A small helical protein poses an awkward chemical problem: its exposed hydrophobic side chains lie among charged and polar ones, so a binder has to cover the former while satisfying the latter. Our target is such a protein, cytochrome c oxidase assembly factor 4 homolog.

Here is the target sequence: MSGPSPQGHNWNRKSEDEEDPFDQMILSTGCATFHYAVQECMAENQDWRKCQLQVQAFRDCMKEHQKQRTEELQKRQRLAQAKN

We start from this 93-residue minibinder: RRRRKLIATPIFDIPEGLTDEELEEIAKEAIQEVLERNGIKIPDGSEIEIEPTDDSDDDDDPVFAARAKTEDGDITILVVVVGGILIIFIFKN

The two are predicted to dock like this:
């Protein structure tokens, strides 16, 4: 979260030992365990299709997070409008 | 041992409502950018190959695999699309 530049957030920073921005976003979703499960499964298996359960679980978690985010934004809109 | 090594797992915001073809093009551009940042060069004449999957026509966002040949060997890529987010997993064989 260094800032919204065209070169991307932390994308241009040292990729070796810098704090990884994907970890920050994934942690905020609550889906980090599923993200790691996909990583581990893909590391061990030659065929990604053997990891479909892990991939689907990760997708399901992320879908739920996106749904909650959408509901939060709608709630903010209702509160702003309810002022009237 | 046969374990792949994880190289990077970048995440991008993308527009909504993209066709599968548009998603594939965006994924190719993102993969190329990530490989460059990690010091991985795709030789001239090589392309990132998107593997065929069954999910391109669903109401759900697609999951697809891709491969790239590099000077150091093959790269395996998994692309997951969820809402307006593109999540990429990049592994070296």
């Amino acid at each position: 979260m260094s800032g919204p530049s065209p070169q991307g957030h932390n994308w241009n920073r040292k990729s070796e030992d810098e704090e990884d921005p994907f970890d920050q976003m994934i942690l905020s979703t609550g889906c980090a365990t599923f993200h790691y499960a996909v990583q581990e499964c893909m590391a061990e298996n030659q065929d990604w299709r053997k990891c479909q359960l892990q991939v689907q679980a990760f997708r399901d978690c992320m879908k739920e997070h996106q749904k909650q985010r959408t509901e939060e934004l709608q709630k903010r809109q209702r509160l702003a409008q309810a002022k009237n | 041992r046969r374990r792949r090594k994880l190289i990077a797992t970048p995440i991008f915001d993308i527009p909504e409502g993209l066709t599968d073809e548009e998603l594939e093009e965006i994924a190719k551009e993102a993969i190329q950018e990530v490989l460059e940042r990690n010091g991985i060069k795709i030789p001239d004449g090589s392309e990132i190959e998107i593997e065929p999957t069954d999910d391109s026509d669903d109401d759900d966002d697609p999951v697809f695999a891709a491969r790239a040949k590099t000077e150091d060997g093959d790269i395996t890529i998994l692309v997951v699309v969820v809402g307006g987010i593109l999540i990429i997993f990049i592994f070296k064989n």

The binder lays a sheet against the target's helices, from F22 across M42 and W48 to F58 and M62, while its arginine-rich N-terminus reaches target E40 and E44. All structures and effects here come from a prediction model, and real binding may differ. Each trial is compared with the parent sequence, meaning the best design up to that point.

## Trial 1: R3P/L6F/R37Y

Binder R3 forms salt bridges with target E40 and E44, L6 rests on target Q39, and R37 grazes target N12. Predicted affinity is lower with these replacements. F6 adds target H35 and Y37 finds target W11, but P3 holds nothing and the binder shifts. Proline cannot pair with the glutamates, which probably contributes.

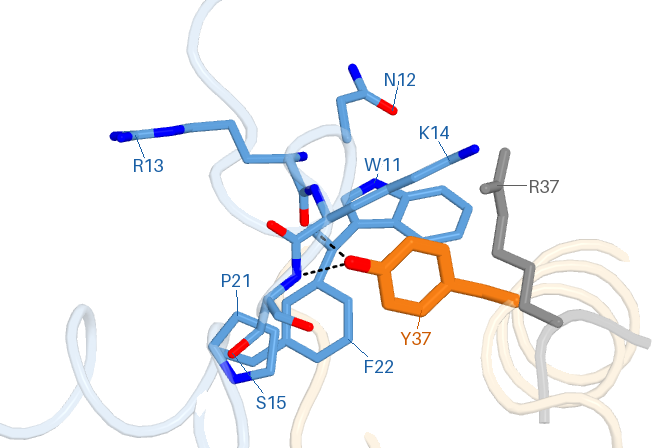
R37Y near target W11, N12 and F22, with the old side chain gray, the new one orange and target residues blue. Here and below, any dashes link polar atoms that lie close in one sampled model; a bond that most other predictions lack is treated as absent in the text.

## Trial 2: L6F/D13E/R37Y

We revisit binder L6, on target Q39, and R37, near target N12, along with D13, which has no steady partner. The variant is predicted to bind more weakly. F6 stays on Q39, Y37 meets target W11, and E13 remains unengaged. Although binder R3 is still present, its salt bridges disappear, perhaps outweighing the aromatic contact.

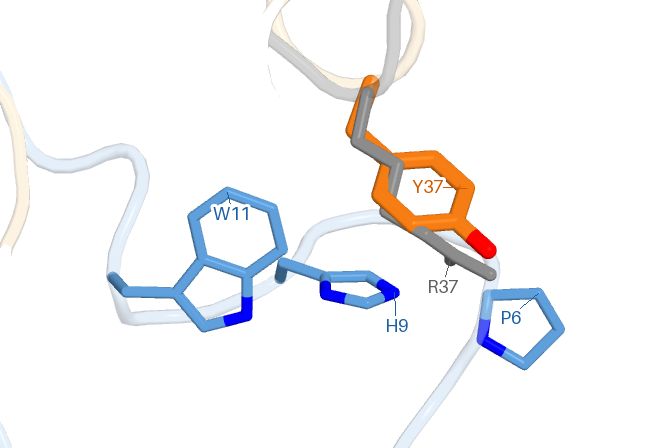
R37Y with target P6, H9 and W11, the old binder overlaid on the new pose.

## Trial 3: R2N/R4K/T9V

Binder R2 brushes target A43 and Q46, R4 hydrogen-bonds to the target backbone at M42, N45 and Q46, and T9 lies against target F22 and H35. The set is expected to reduce affinity. N2 lets go, K4 keeps only A43, V9 hardly reaches F22, and binder R3 loses its salt bridges. With so much loosened, we cannot single out a cause.

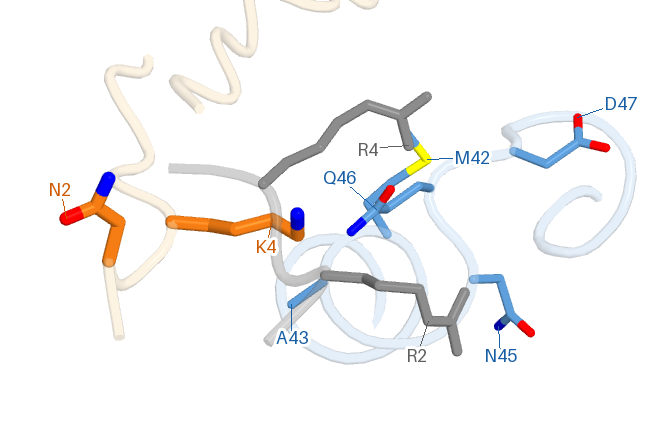
R4K and R2N beside target M42, A43, N45 and Q46.

## Trial 4: D54E/I85Y/F89W

Binder D54 has no stable contact, I85 touches target Q66, and F89 sits among target H35, V38, Q39 and F58. Predicted affinity increases, and this becomes the parent sequence. W89 keeps those neighbors and adds a hydrogen bond to H35, Y85 lies on target M25, and E54 stays free. Tryptophan plausibly suits this partly polar site because it offers both a broad ring and an NH donor, though Y85 may share the credit.

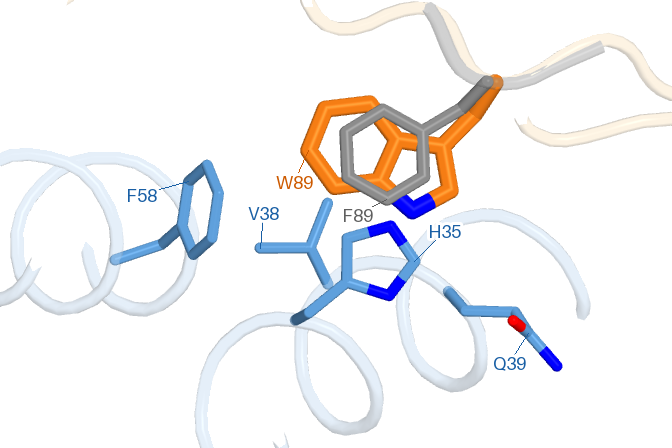
F89W among target H35, V38, Q39 and F58.

## Trial 5: V34L/V63I/V82I

Each replacement adds one carbon. Binder V34 is unengaged, V63 touches target V55 and R59, and V82 meets target R59, M62 and K63. Together they are predicted to be deleterious. L34 gains nothing, I63 keeps the same partners, and I82 also reaches target F58. However, the binder moves and its N-terminus loses its hold on target E44, so the extra bulk may disturb the fit.

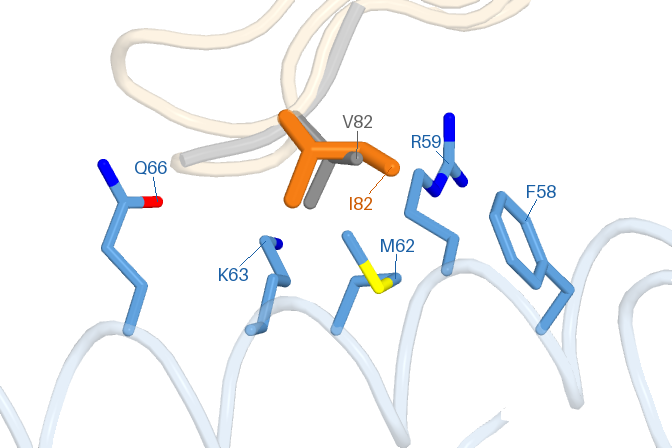
V82I with target F58, R59, M62 and K63.

## Trial 6: E51F/V80Q/F91W

Binder E51 skims target W48 and R49, V80 lies on target F58 and R59, and F91 covers target Q39, M42 and A43. Predicted affinity falls sharply. The model cannot place this binder reliably, so we have no new contacts to read. An amide against F58 or an oversized ring at position 91 could be responsible, but both are guesses.

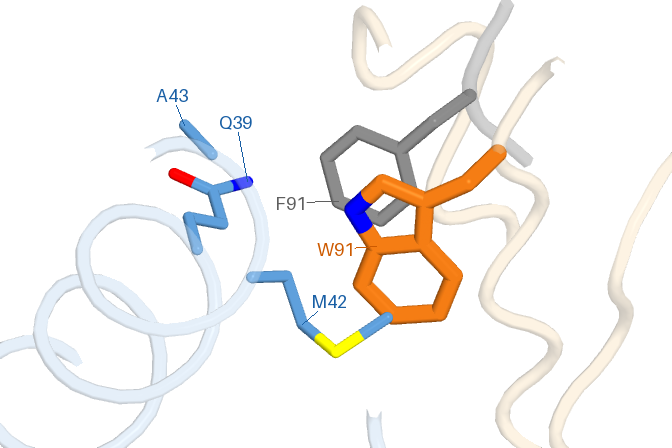
F91W with target Q39, M42 and A43.

## Trial 7: L6M/V82G/F91L

Here binder L6 starts on target Q39, V82 on target R59, M62 and K63, and F91 on target Q39, M42 and A43. We get a variant predicted to bind more weakly. In a shifted pose, M6 moves to target H35, G82 scarcely reaches M62, L91 gives up Q39, and binder R3 loses its salt bridges. The smaller residues probably leave the target less well covered.

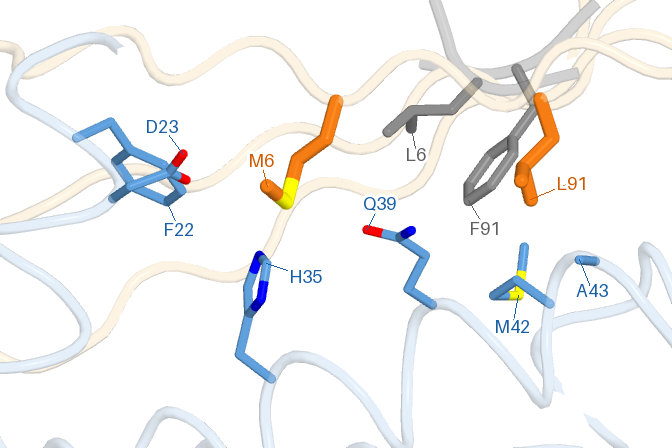
F91L and L6M with target H35, Q39, M42 and A43.

## Trial 8: R4L/D60Y/V80I

Binder R4 hydrogen-bonds around target M42 to Q46, binder D60 pairs with target R59 and K63, and V80 touches target F58 and R59. The combination is predicted to be neutral, and the parent sequence stays. L4 retains the backbone bond to target A43 and rests on A43 and Q46. Y60 lies against R59 and hydrogen-bonds to the target's own D60, while I80 adds target V55. New packing may roughly offset the lost polar interactions.

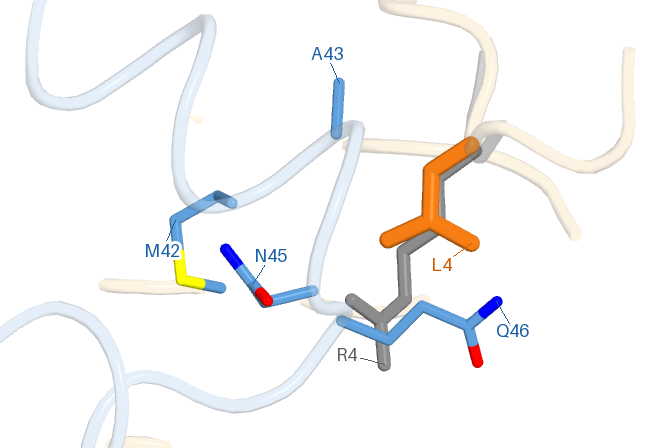
R4L beside target M42, A43, N45 and Q46.

## Trial 9: R3N/R4Y/G83T

Binder R3 holds target E40 and E44, R4 holds the backbone around target Q46, and G83 is just within reach of target Q66. These replacements are expected to reduce affinity greatly. N3 has no lasting partner, Y4 relocates to target Q39, and T83 remains marginal. The binder shifts, taking its T9 and I11 off target F22, which suggests that the N-terminus helps position the sheet.

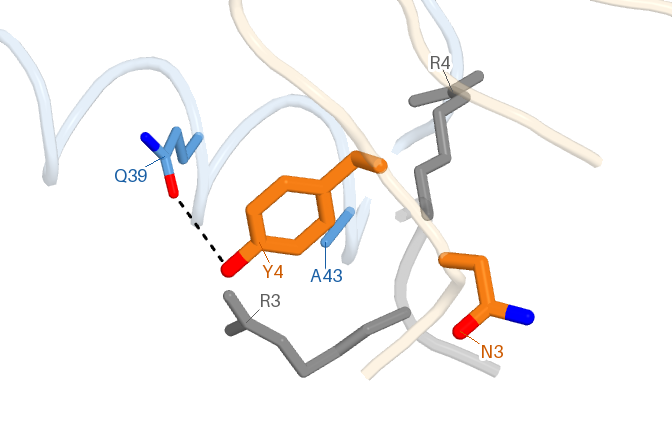
R4Y and R3N with target Q39 and A43, the old binder overlaid on the new pose.

## Trial 10: R1E/R37M/F91L

Neither binder R1 nor R37 has a steady contact in this parent sequence, whereas F91 covers target Q39, M42 and A43. Predicted affinity decreases. E1 and M37 stay unengaged, L91 only brushes the target, and the pose shifts, breaking binder R3's salt bridges. As in trial 7, leucine seems a poor stand-in for the ring, although a negative E1 near the target's glutamates could also hurt.

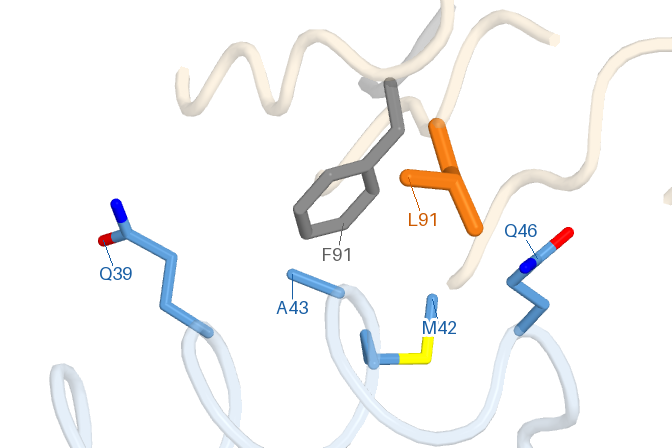
F91L with target Q39, M42, A43 and Q46.

## Trial 11: L6F/I11L/A65V

Binder L6 touches target Q39, I11 nestles against target F22, M25 and I26, and A65 meets target W48. The result is a lower predicted affinity. F6 spreads onto target F22 and H35 and V65 keeps W48, but L11 loses its patch as the binder shifts and R3's salt bridges break. Isoleucine's branching favors strands, so shape may matter here beyond hydrophobicity.

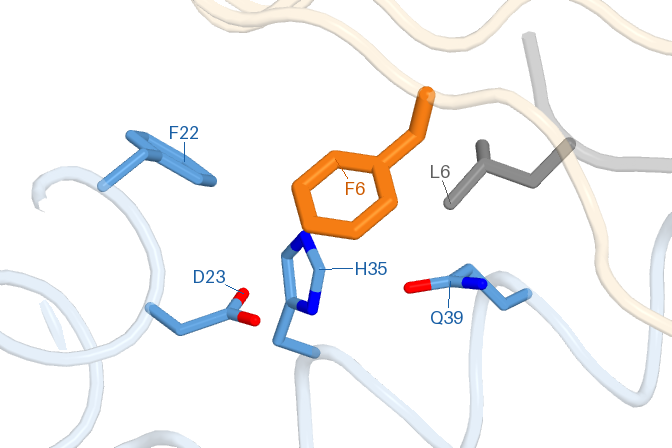
L6F with target F22, H35 and Q39, the old binder overlaid on the new pose.

## Trial 12: L6F/P10G/R37Y

Binder L6 again begins on target Q39, while P10 and R37 lack steady partners. This set is expected to enhance affinity, and we carry it forward. F6 keeps Q39, G10 grazes target F22, and Y37 now lies on target P21 and F22. Binder F12 and V34 also close around F22, and T9 hydrogen-bonds to target H35.

Why do L6F and R37Y fare differently than in trials 1 and 2? Removing proline may let the strand settle so that F22 can be enclosed, but the parent sequence has changed too, so P10G is not isolated.

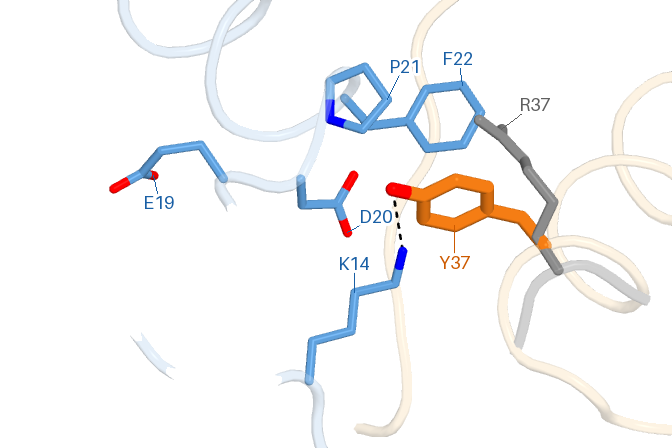
R37Y with target D20, P21 and F22, the old binder overlaid on the new pose.

## Trial 13: I11F/V82Q/W89Q

Binder I11 covers target F22, M25 and I26, V82 meets target R59, M62 and K63, and W89 sits among target H35, V38, Q39 and F58. The variant is predicted to bind far more weakly. F11 extends to target T29 and M62, and Q82 hydrogen-bonds to R59. Q89 still bonds to H35 but abandons its other neighbors, and binder R3's salt bridges vanish. A hydrogen bond alone apparently cannot replace the indole's broad surface.

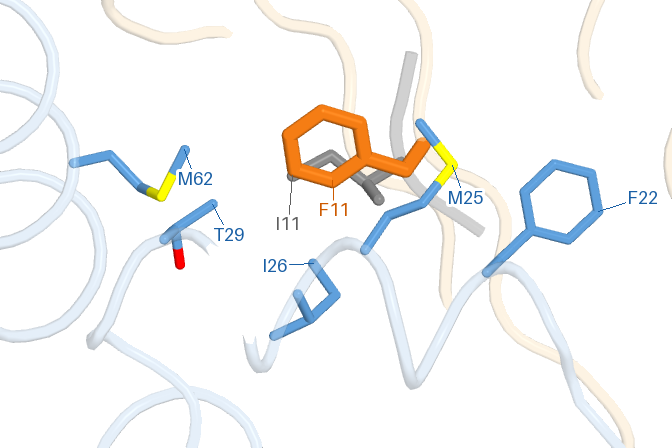
I11F with target F22, M25, I26, T29 and M62.

## Trial 14: R4L/L78F/K92R

Binder R4 bonds to the target backbone from M42 to Q46, L78 touches target M42 and W48, and K92 is unengaged. Predicted affinity is higher, giving us a new parent sequence. F78 spans target V38, M42, W48 and V55, L4 preserves the backbone bond to target A43, and R92 stays free. Since R4L also appeared in a neutral set, fuller coverage of this hydrophobic patch by F78 is the likeliest explanation.

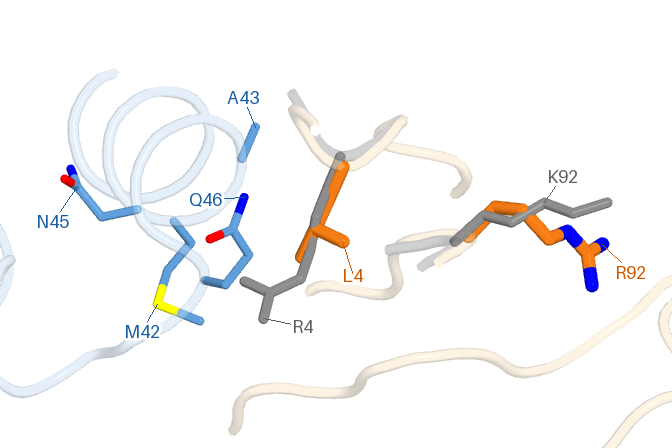
R4L and K92R, with target M42, A43, N45 and Q46.

## Trial 15: F6K/F12W/D61R

Binder F6 rests on target Q39, F12 rests on target F22, and the backbone of D61 bonds to target R59. The trio is predicted to be strongly deleterious. K6 and R61 keep those contacts, but W12 leaves F22 and only skims target M25, and binder V34 also leaves F22. Opening that cluster probably costs affinity, as might a positive charge beside R59.

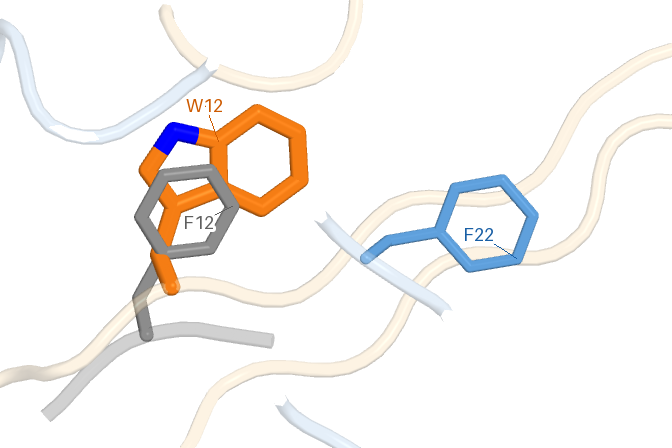
F12W with target F22.

## Trial 16: R3Q/L4Y/F12L

Binder R3 pairs with target E40 and E44, L4 lies on target A43 and Q46, and F12 contacts target F22. Here predicted affinity decreases. Y4 does much what leucine did, but uncharged Q3 forms no salt bridges and L12 slips off F22. Either loss could explain the outcome.

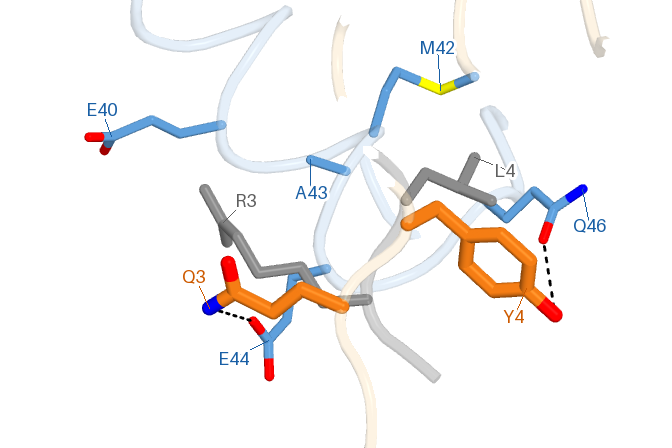
L4Y and R3Q with target E40, A43, E44 and Q46.

## Trial 17: T9V/E16V/G84A

Binder T9 touches target I26 and hydrogen-bonds to target H35, binder E16 bonds to target Q66, and G84 lies close to Q66. Predicted affinity is much lower. V9 keeps the packing without the hydrogen bond, V16 disengages, and A84 gains a backbone bond to Q66. The lost polar partners may matter, as may strain from replacing a loop glycine, but the contacts do not fully explain so large a drop.

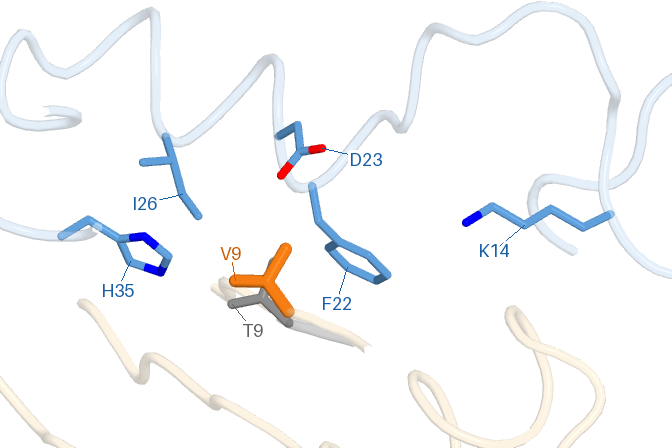
T9V with target F22, I26 and H35.

## Trial 18: I11M/F78M/W89S

Binder I11 covers target F22, M25 and I26, F78 spans target V38, M42, W48 and V55, and W89 bonds to target H35 while reaching target F58. The replacements are expected to reduce affinity substantially. M11 loses F22, M78 loses V55, and S89 makes only glancing contact. Flexible or small side chains probably cannot fill the space that the originals occupied.

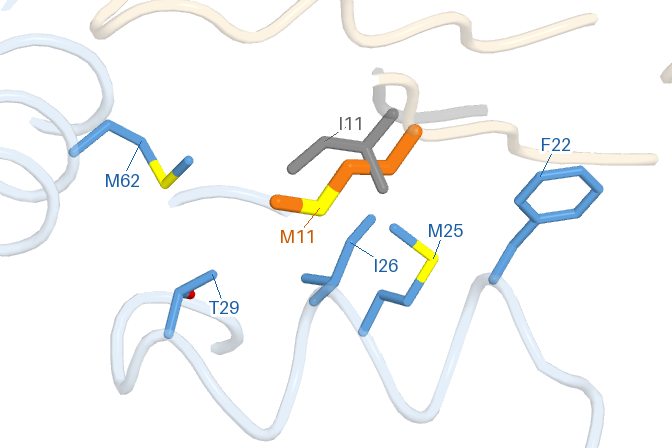
I11M with target F22, M25, I26, T29 and M62.

## The design and its site

The best design comes from trial 14 and carries R4L/L6F/P10G/R37Y/D54E/L78F/I85Y/F89W/K92R. It is predicted to bind far more tightly than the starting design, with a confidently modelled interface.

Its sequence is: RRRLKFIATGIFDIPEGLTDEELEEIAKEAIQEVLEYNGIKIPDGSEIEIEPTEDSDDDDDPVFAARAKTEDGDITIFVVVVGGYLIIWIFRN

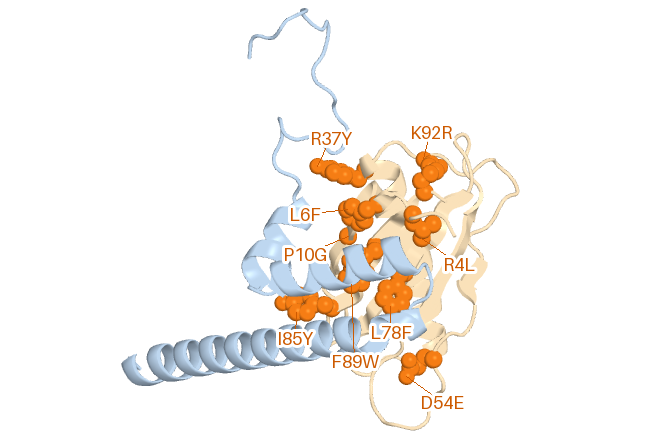
The final complex, with the target pale blue, the binder pale orange and side chains that differ from the start as orange spheres.

So what does this target want? Because the replacements came in groups, we are reading patterns. The predictions favor an aromatic core on the binder: F78 over target M42 and W48, W89 between target H35 and F58, and F91 on target Q39, M42 and A43. They also favor enclosing target F22 with binder I11, F12, V34 and Y37, an arrangement that appears with glycine at position 10, and keeping compact valines at 80 and 82 near target F58 and M62.

Around that core, the favored partners are polar: binder R3 for target E40 and E44, T9 for target H35, E16 for target Q66, and Y85 for target H65 and R69. Binder position 4 accepts leucine, with its backbone still bonded to target A43. The predictions argue against removing the charge at position 3, shrinking the core rings, reshaping positions 11 and 12, or gaining a local contact at the price of pulling the N-terminus off the target's glutamates.